Biochemist: The target is an Spx/MgsR family RNA polymerase-binding regulatory protein from Hellea sp. Its sequence is MKITLYHLKSCDTCKKAIKSLEQAGYEISLIDVRSDGISKSDISQLMQAVGWGKLLNTRSTTWRNLDEAMKSEMNEIKALELMHLHPALLKRPIIKTQTNTTCGWTPDIRDQLL

The starting design, an 87-residue minibinder, is GREEVLRRIAEVEEFQERLMAVSKPPWKASQRYLERVARERNFTQEEYRKFLIFEIEPLFDGFDNKMQKAHDELDALKAELARIDRQ

This is the structural model for those sequences.
Amino acid sequence: MKITLYHLKSCDTCKKAIKSLEQAGYEISLIDVRSDGISKSDISQLMQAVGWGKLLNTRSTTWRNLDEAMKSEMNEIKALELMHLHPALLKRPIIKTQTNTTCGWTPDIRDQLL
Amino acid sequence: GREEVLRRIAEVEEFQERLMAVSKPPWKASQRYLERVARERNFTQEEYRKFLIFEIEPLFDGFDNKMQKAHDELDALKAELARIDRQ
């Protein structure tokens, strides 16, 4: 089974997910959102699949450091610009199968994929 | 049981508080500071984006890993507590 996984090499959650998915028999194409980059077009497609609210990583230090004006009245346009400027704001891992896209590594996602 | 789950929740929350307070949070780069640096260095928009991605954002990776692990543990403990309380 072939999947695409967006990650950061330094992200421990992503490392755990990759290990579990490989052990389950997935063939993974990895995209490091920092070193490989991610375009606005790619981010827009991800937002269409999962919603910008779910995709936005509000638990990151990058989010905490943003001025409150940048975080107020969030919408799709602001989310796209922020995630392109700050890839750490993308909630990881992002896993694309042929039929579905998920973000994060929750028990529900593990039950779905493993 | 319930008492053990509550004790673990308190321990993880205390760890998060210590991480935020005792070790000082990762270097905090205000938007104003970053914009000033970009202006002083005459960054193009793309140079500013690369500066944020490659020089600023990675400073937080270690802290964010530790905080995410604590958040995941708290989420699991709170789910367990809710399950116990429904019995």

Where do they meet?

Structural biologist: The site spans target helices and loops, around S10 to T13, R34 and S35, R59 to L66, and H84 to A88. All structures and binding effects here are computed predictions, untested by experiment.

Biochemist: With the starting design as the baseline, does W27Y+R49Y+N65H+H71E bind less or more avidly?

Structural biologist: Far less avidly, by prediction. In the baseline, binder R49 hydrogen-bonds to the target backbone at H84, and binder N65 does so at target S10 and D12. Losing those bonds may matter, but the candidate cannot be placed reliably, and no single mutation can be blamed.

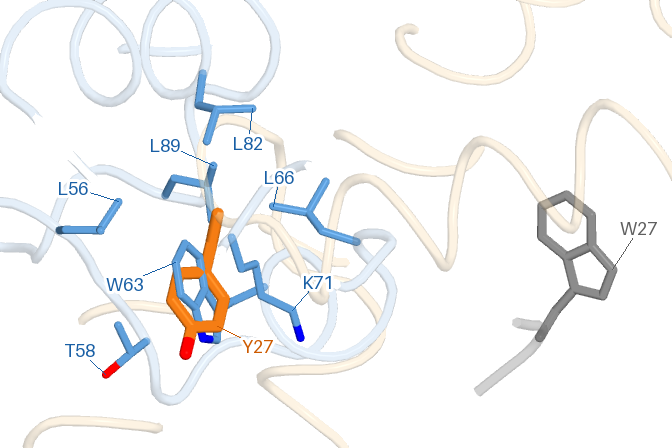
W27Y overlaid on the earlier pose near target W63 and L66, with the old side chain gray, the new orange and target residues blue. Throughout, dashed lines are the polar contacts of just the one model drawn; the text counts only contacts that most of the models share.

Biochemist: Is R49M+E57K+D64N+D75Y harmful or helpful to the complex?

Structural biologist: Very harmful, the prediction says. Binder E57, on helix 2, forms a salt bridge with target R34, which lysine would plausibly repel. With four mutations and no dependable pose, that remains an inference.

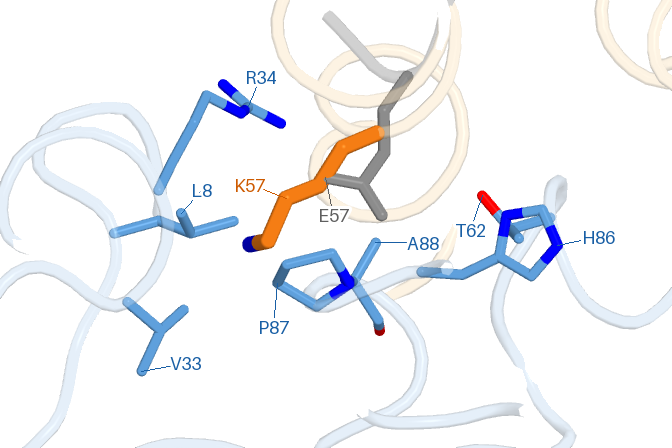
E57K overlaid on the earlier pose near target R34, P87 and A88.

Biochemist: Is K24R predicted to bind more strongly?

Structural biologist: No, it appears comparable, so the baseline stays. The swap preserves the positive charge on helix 1, and neither side chain steadily touches the target.

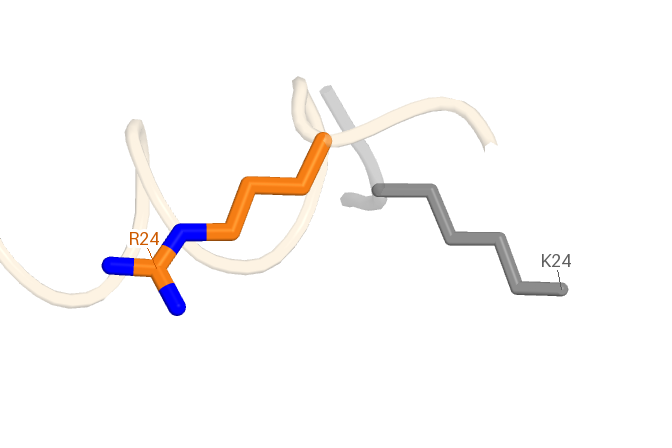
K24R, with the old binder overlaid on the new pose and no target residue close enough to draw.

Biochemist: What would you expect D64N alone to do to binding?

Structural biologist: Probably weaken it greatly. Binder D64, on helix 2, rests against target S60 and T61 and hydrogen-bonds to the latter's backbone and side chain. The neutral amide gives no reliable pose, suggesting that this baseline depends on the carboxylate.

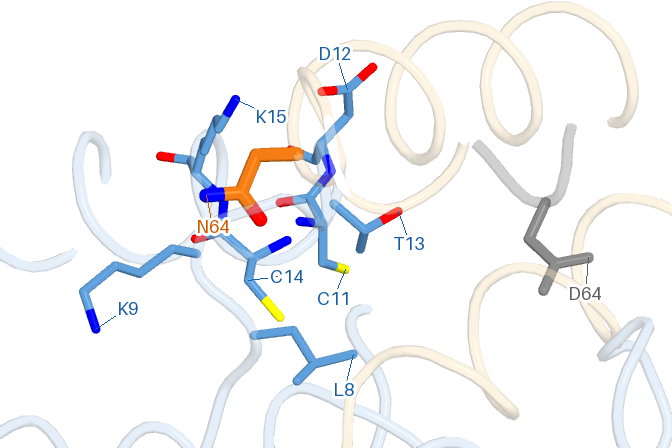
D64N overlaid on the earlier pose near target C11, D12 and T13.

Biochemist: Does R49H bind less or more avidly than the baseline?

Structural biologist: About equally, as modelled, and it is not kept. Histidine on helix 2 loses arginine's contacts with target H84 but still meets target L85, so that backbone hydrogen bond seems dispensable.

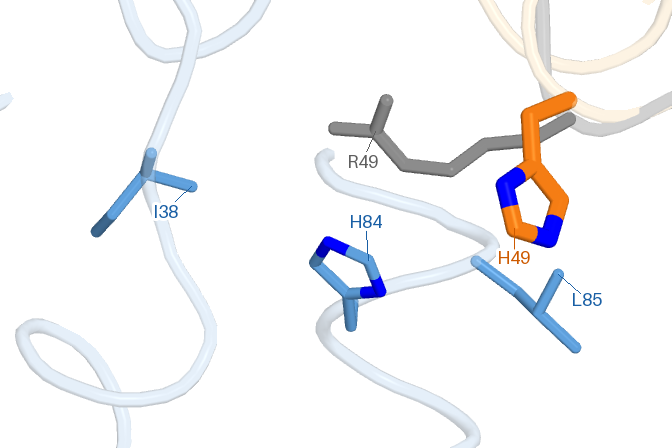
R49H with target I38, H84 and L85.

Biochemist: Is H71F harmful or helpful?

Structural biologist: Predicted to be helpful, and it becomes the baseline. Both rings at this helix 2 position lie against target R59. Phenylalanine may offer a better surface for arginine's flat, charged group, though the contact partner is unchanged.

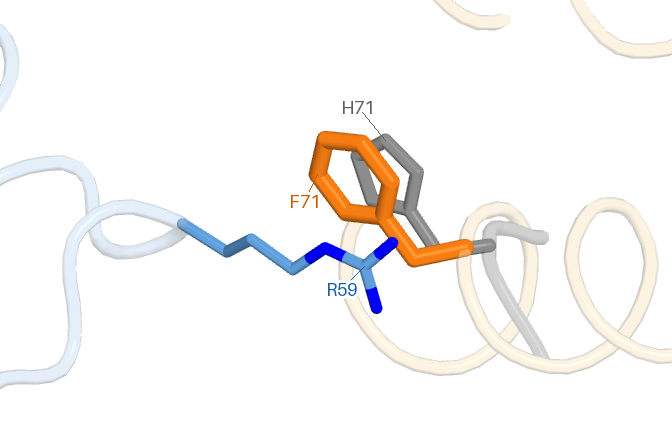
H71F with target R59.

Biochemist: Is W27N+I53F+P58E+D61S predicted to bind more strongly?

Structural biologist: No, it appears far weaker, with no convincing placement. In the baseline, binder W27 touches target N65, while binder I53, P58 and D61 surround target R34. Serine cannot keep D61's salt bridge to that arginine, one possible cause among several.

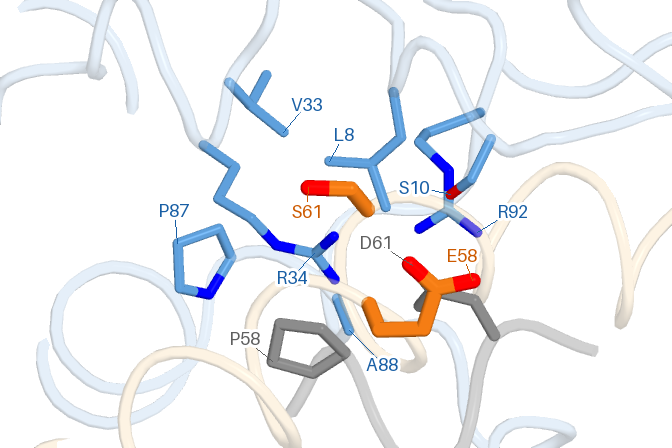
D61S and P58E overlaid on the earlier pose near target S10 and R34.

Biochemist: What should F60I+F63R+Q68F+D75I do to binding, if anything?

Structural biologist: Probably weaken it sharply. Binder F60 normally lies against target T61, and binder D75 pairs with target R59. Removing that acid while adding an arginine may suit this positively charged region poorly, but the candidate's pose is uncertain.

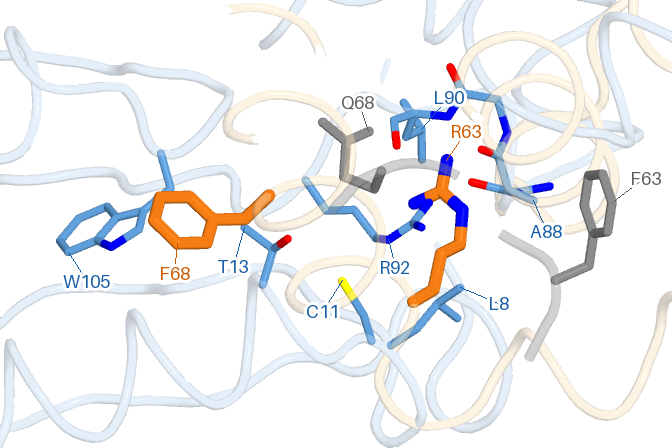
Q68F and F63R overlaid on the earlier pose near target T13, A88 and R92.

Biochemist: Does F54L+D64S+N65Q+F71M bind less or more avidly?

Structural biologist: Far less avidly, by prediction, with no trustworthy pose. The binder gives up aromatic rings beside target R34 and R59, and two hydrogen-bonding side chains change length. Any of these could contribute.

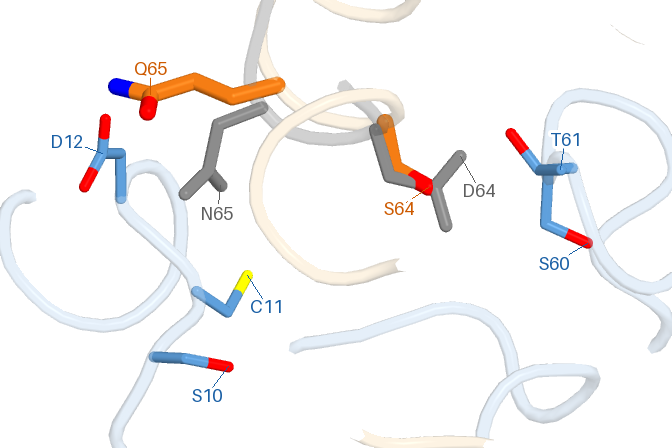
D64S and N65Q overlaid on the earlier pose near target S10, D12 and T61.

Biochemist: Does P58S harm or help the complex?

Structural biologist: It is predicted to help greatly, and becomes the baseline. Serine touches target R34, as proline does. On helix 1, binder M20 and W27 gain packing with target T61 and T62 respectively, and binder S23 hydrogen-bonds to target N65, while some helix 2 packing is lost. Removing proline may let helix 2 relax and the binder settle differently.

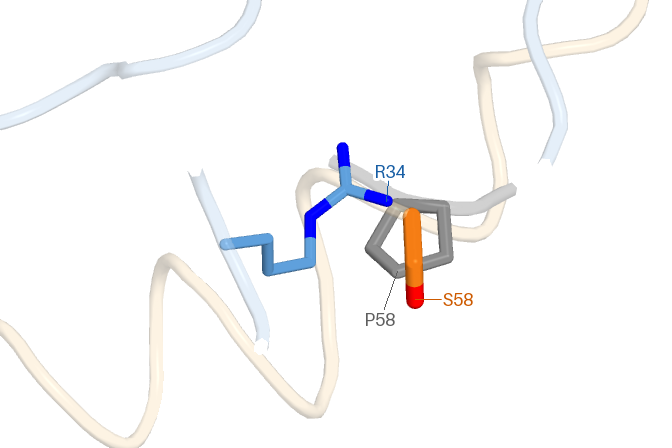
P58S with target R34.

Biochemist: Is F54H predicted to bind more strongly?

Structural biologist: No, it appears much weaker. On helix 2, phenylalanine lies against target R34 and S35, whereas histidine meets target R34 and P87, and the newly gained helix 1 contacts disappear. The smaller, more polar ring may shift how the whole binder sits.

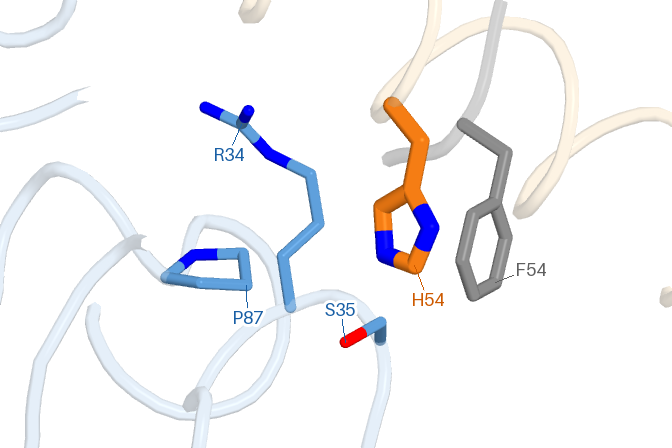
F54H with target R34, S35 and P87.

Biochemist: What would you expect K24R to do on this baseline?

Structural biologist: Probably nothing to binding, and it is not kept. Binder K24 now hydrogen-bonds to target N65, whereas arginine only grazes target R64 and N65. That bond seems to add little.

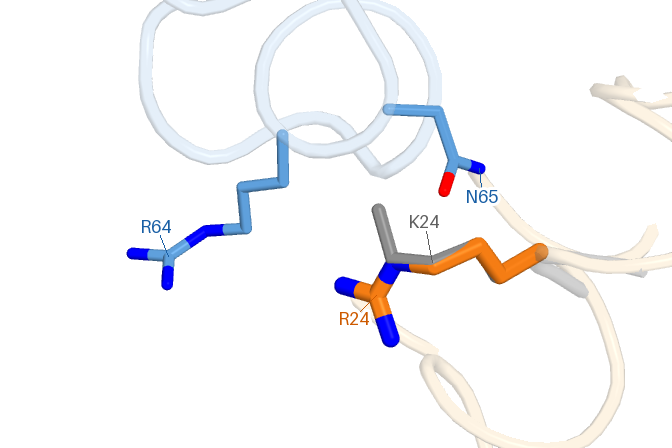
K24R with target R64 and N65.

Biochemist: Does L52M+E57M+F63Y+F71K bind less or more avidly?

Structural biologist: Much less avidly, as computed, and its placement is unclear. Methionine cannot reproduce binder E57's salt bridge with target R34 or its hydrogen bond to the backbone of target A88. Lysine also puts positive charge where binder F71 meets target R59 and R64. Either could hurt.

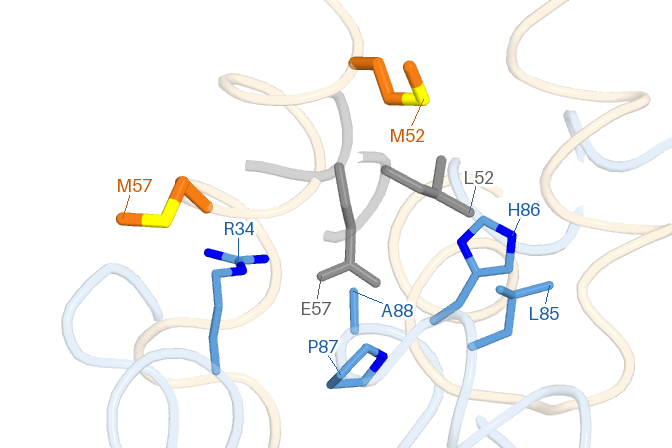
E57M and L52M overlaid on the earlier pose near target R34, L85 and A88.

Biochemist: Is L19Y+M20H+D64A+F71D harmful or helpful?

Structural biologist: Very harmful, in the prediction, leaving no credible pose. Alanine cannot make binder D64's side-chain hydrogen bonds to target T61 and T62, and the binder's M20 and F71, both against target R64, turn polar. These effects cannot be separated.

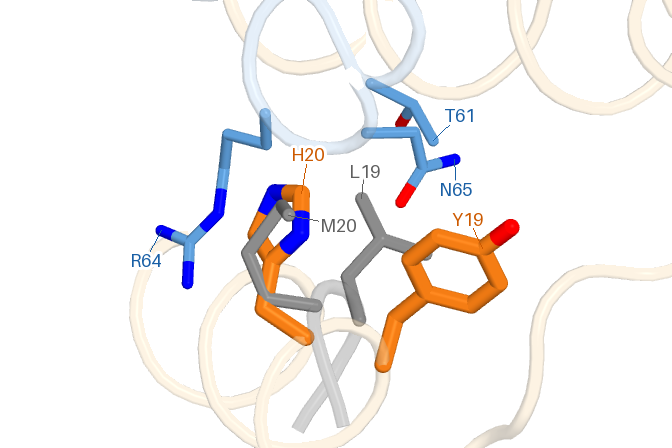
M20H and L19Y with target T61, R64 and N65.

Biochemist: Is K24R+L52S+S58P+D64N predicted to bind more strongly?

Structural biologist: Yes, it appears stronger, and becomes the baseline. Binder N64 keeps aspartate's hydrogen bonds to target T61 and T62, although D64N is very damaging in the starting design. Binder S52 only brushes target L85 and H86, while binder Y48 gains packing on that leucine. Binder R24 makes little contact.

The restored proline still touches target R34, and the helix 1 contacts gained with serine survive, so serine is not essential for them. The contacts do not clearly explain the gain, and no mutation earns the credit alone.

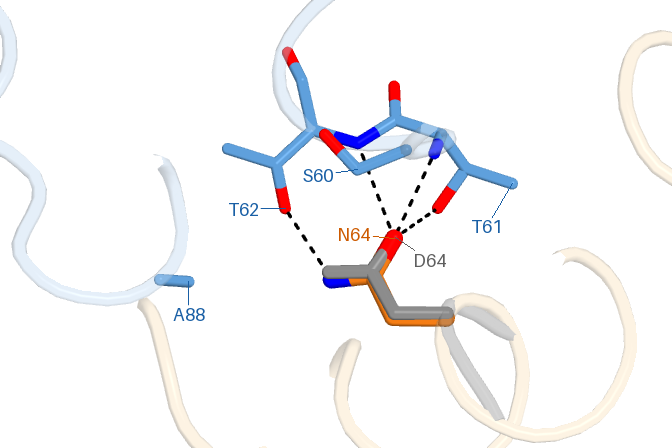
D64N with target S60, T61 and T62.

Biochemist: What would you expect I53R+F54K+P58E+F71D to do to binding?

Structural biologist: Probably weaken it severely. Binder positions 53, 54 and 58 all lose their packing on target R34, perhaps partly because the new positive charges repel it. Binder D71 forms a salt bridge with target R59, which apparently cannot compensate.

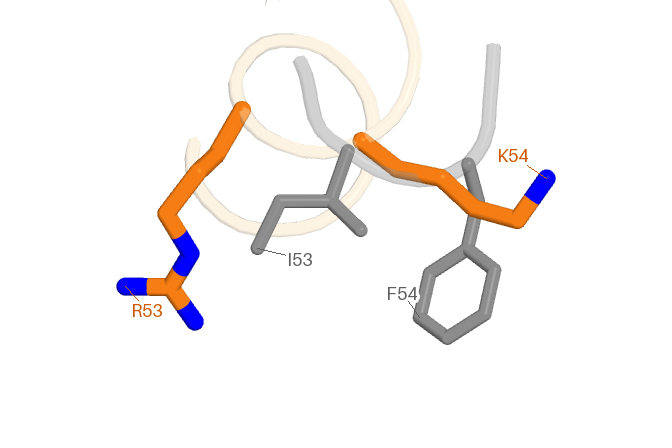
I53R and F54K, with the old binder overlaid on the new pose and no target residue close enough to draw.

Biochemist: Which design is best overall?

Structural biologist: The one carrying K24R+L52S+D64N+H71F, predicted to bind far better than the start. Its sequence is GREEVLRRIAEVEEFQERLMAVSRPPWKASQRYLERVARERNFTQEEYRKFSIFEIEPLFDGFNNKMQKAFDELDALKAELARIDRQ

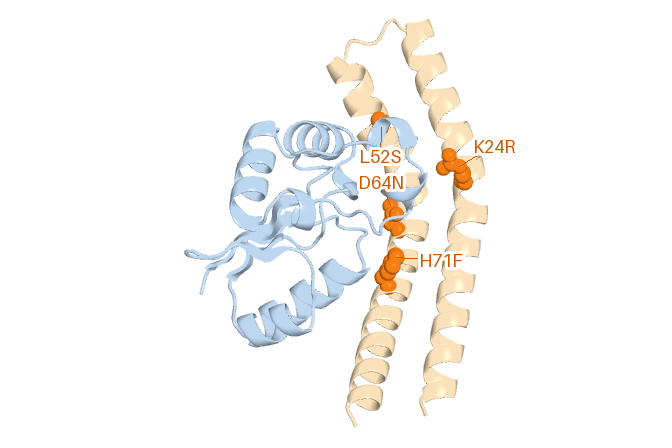
The final complex, with the target pale blue, the binder pale orange and side chains that differ from the start as orange spheres.

Biochemist: What does this target want from a binder?

Structural biologist: The predictions favor surrounding target R34 with nonpolar side chains at binder positions 53 and 54 and acids at 57 and 61. They favor binder F71 against target R59 and R64, with binder D75 nearby for a salt bridge. Of these, only the phenylalanines at 54 and 71 have support from single mutations.

Target T61 and T62 suit a hydrogen-bonding partner at binder position 64: aspartate, or asparagine in some backgrounds. Binder N65 bonds to the target backbone at S10 and D12, and binder M20, S23 and W27 extend the interface onto helix 1. Binder positions 24 and 49 tolerate the single swaps tried.

The predictions argue against histidine at binder position 54 and, less directly, against removing the acids or putting positive charge beside the target's arginines. They also caution against assuming that a mutation behaves alike on every baseline.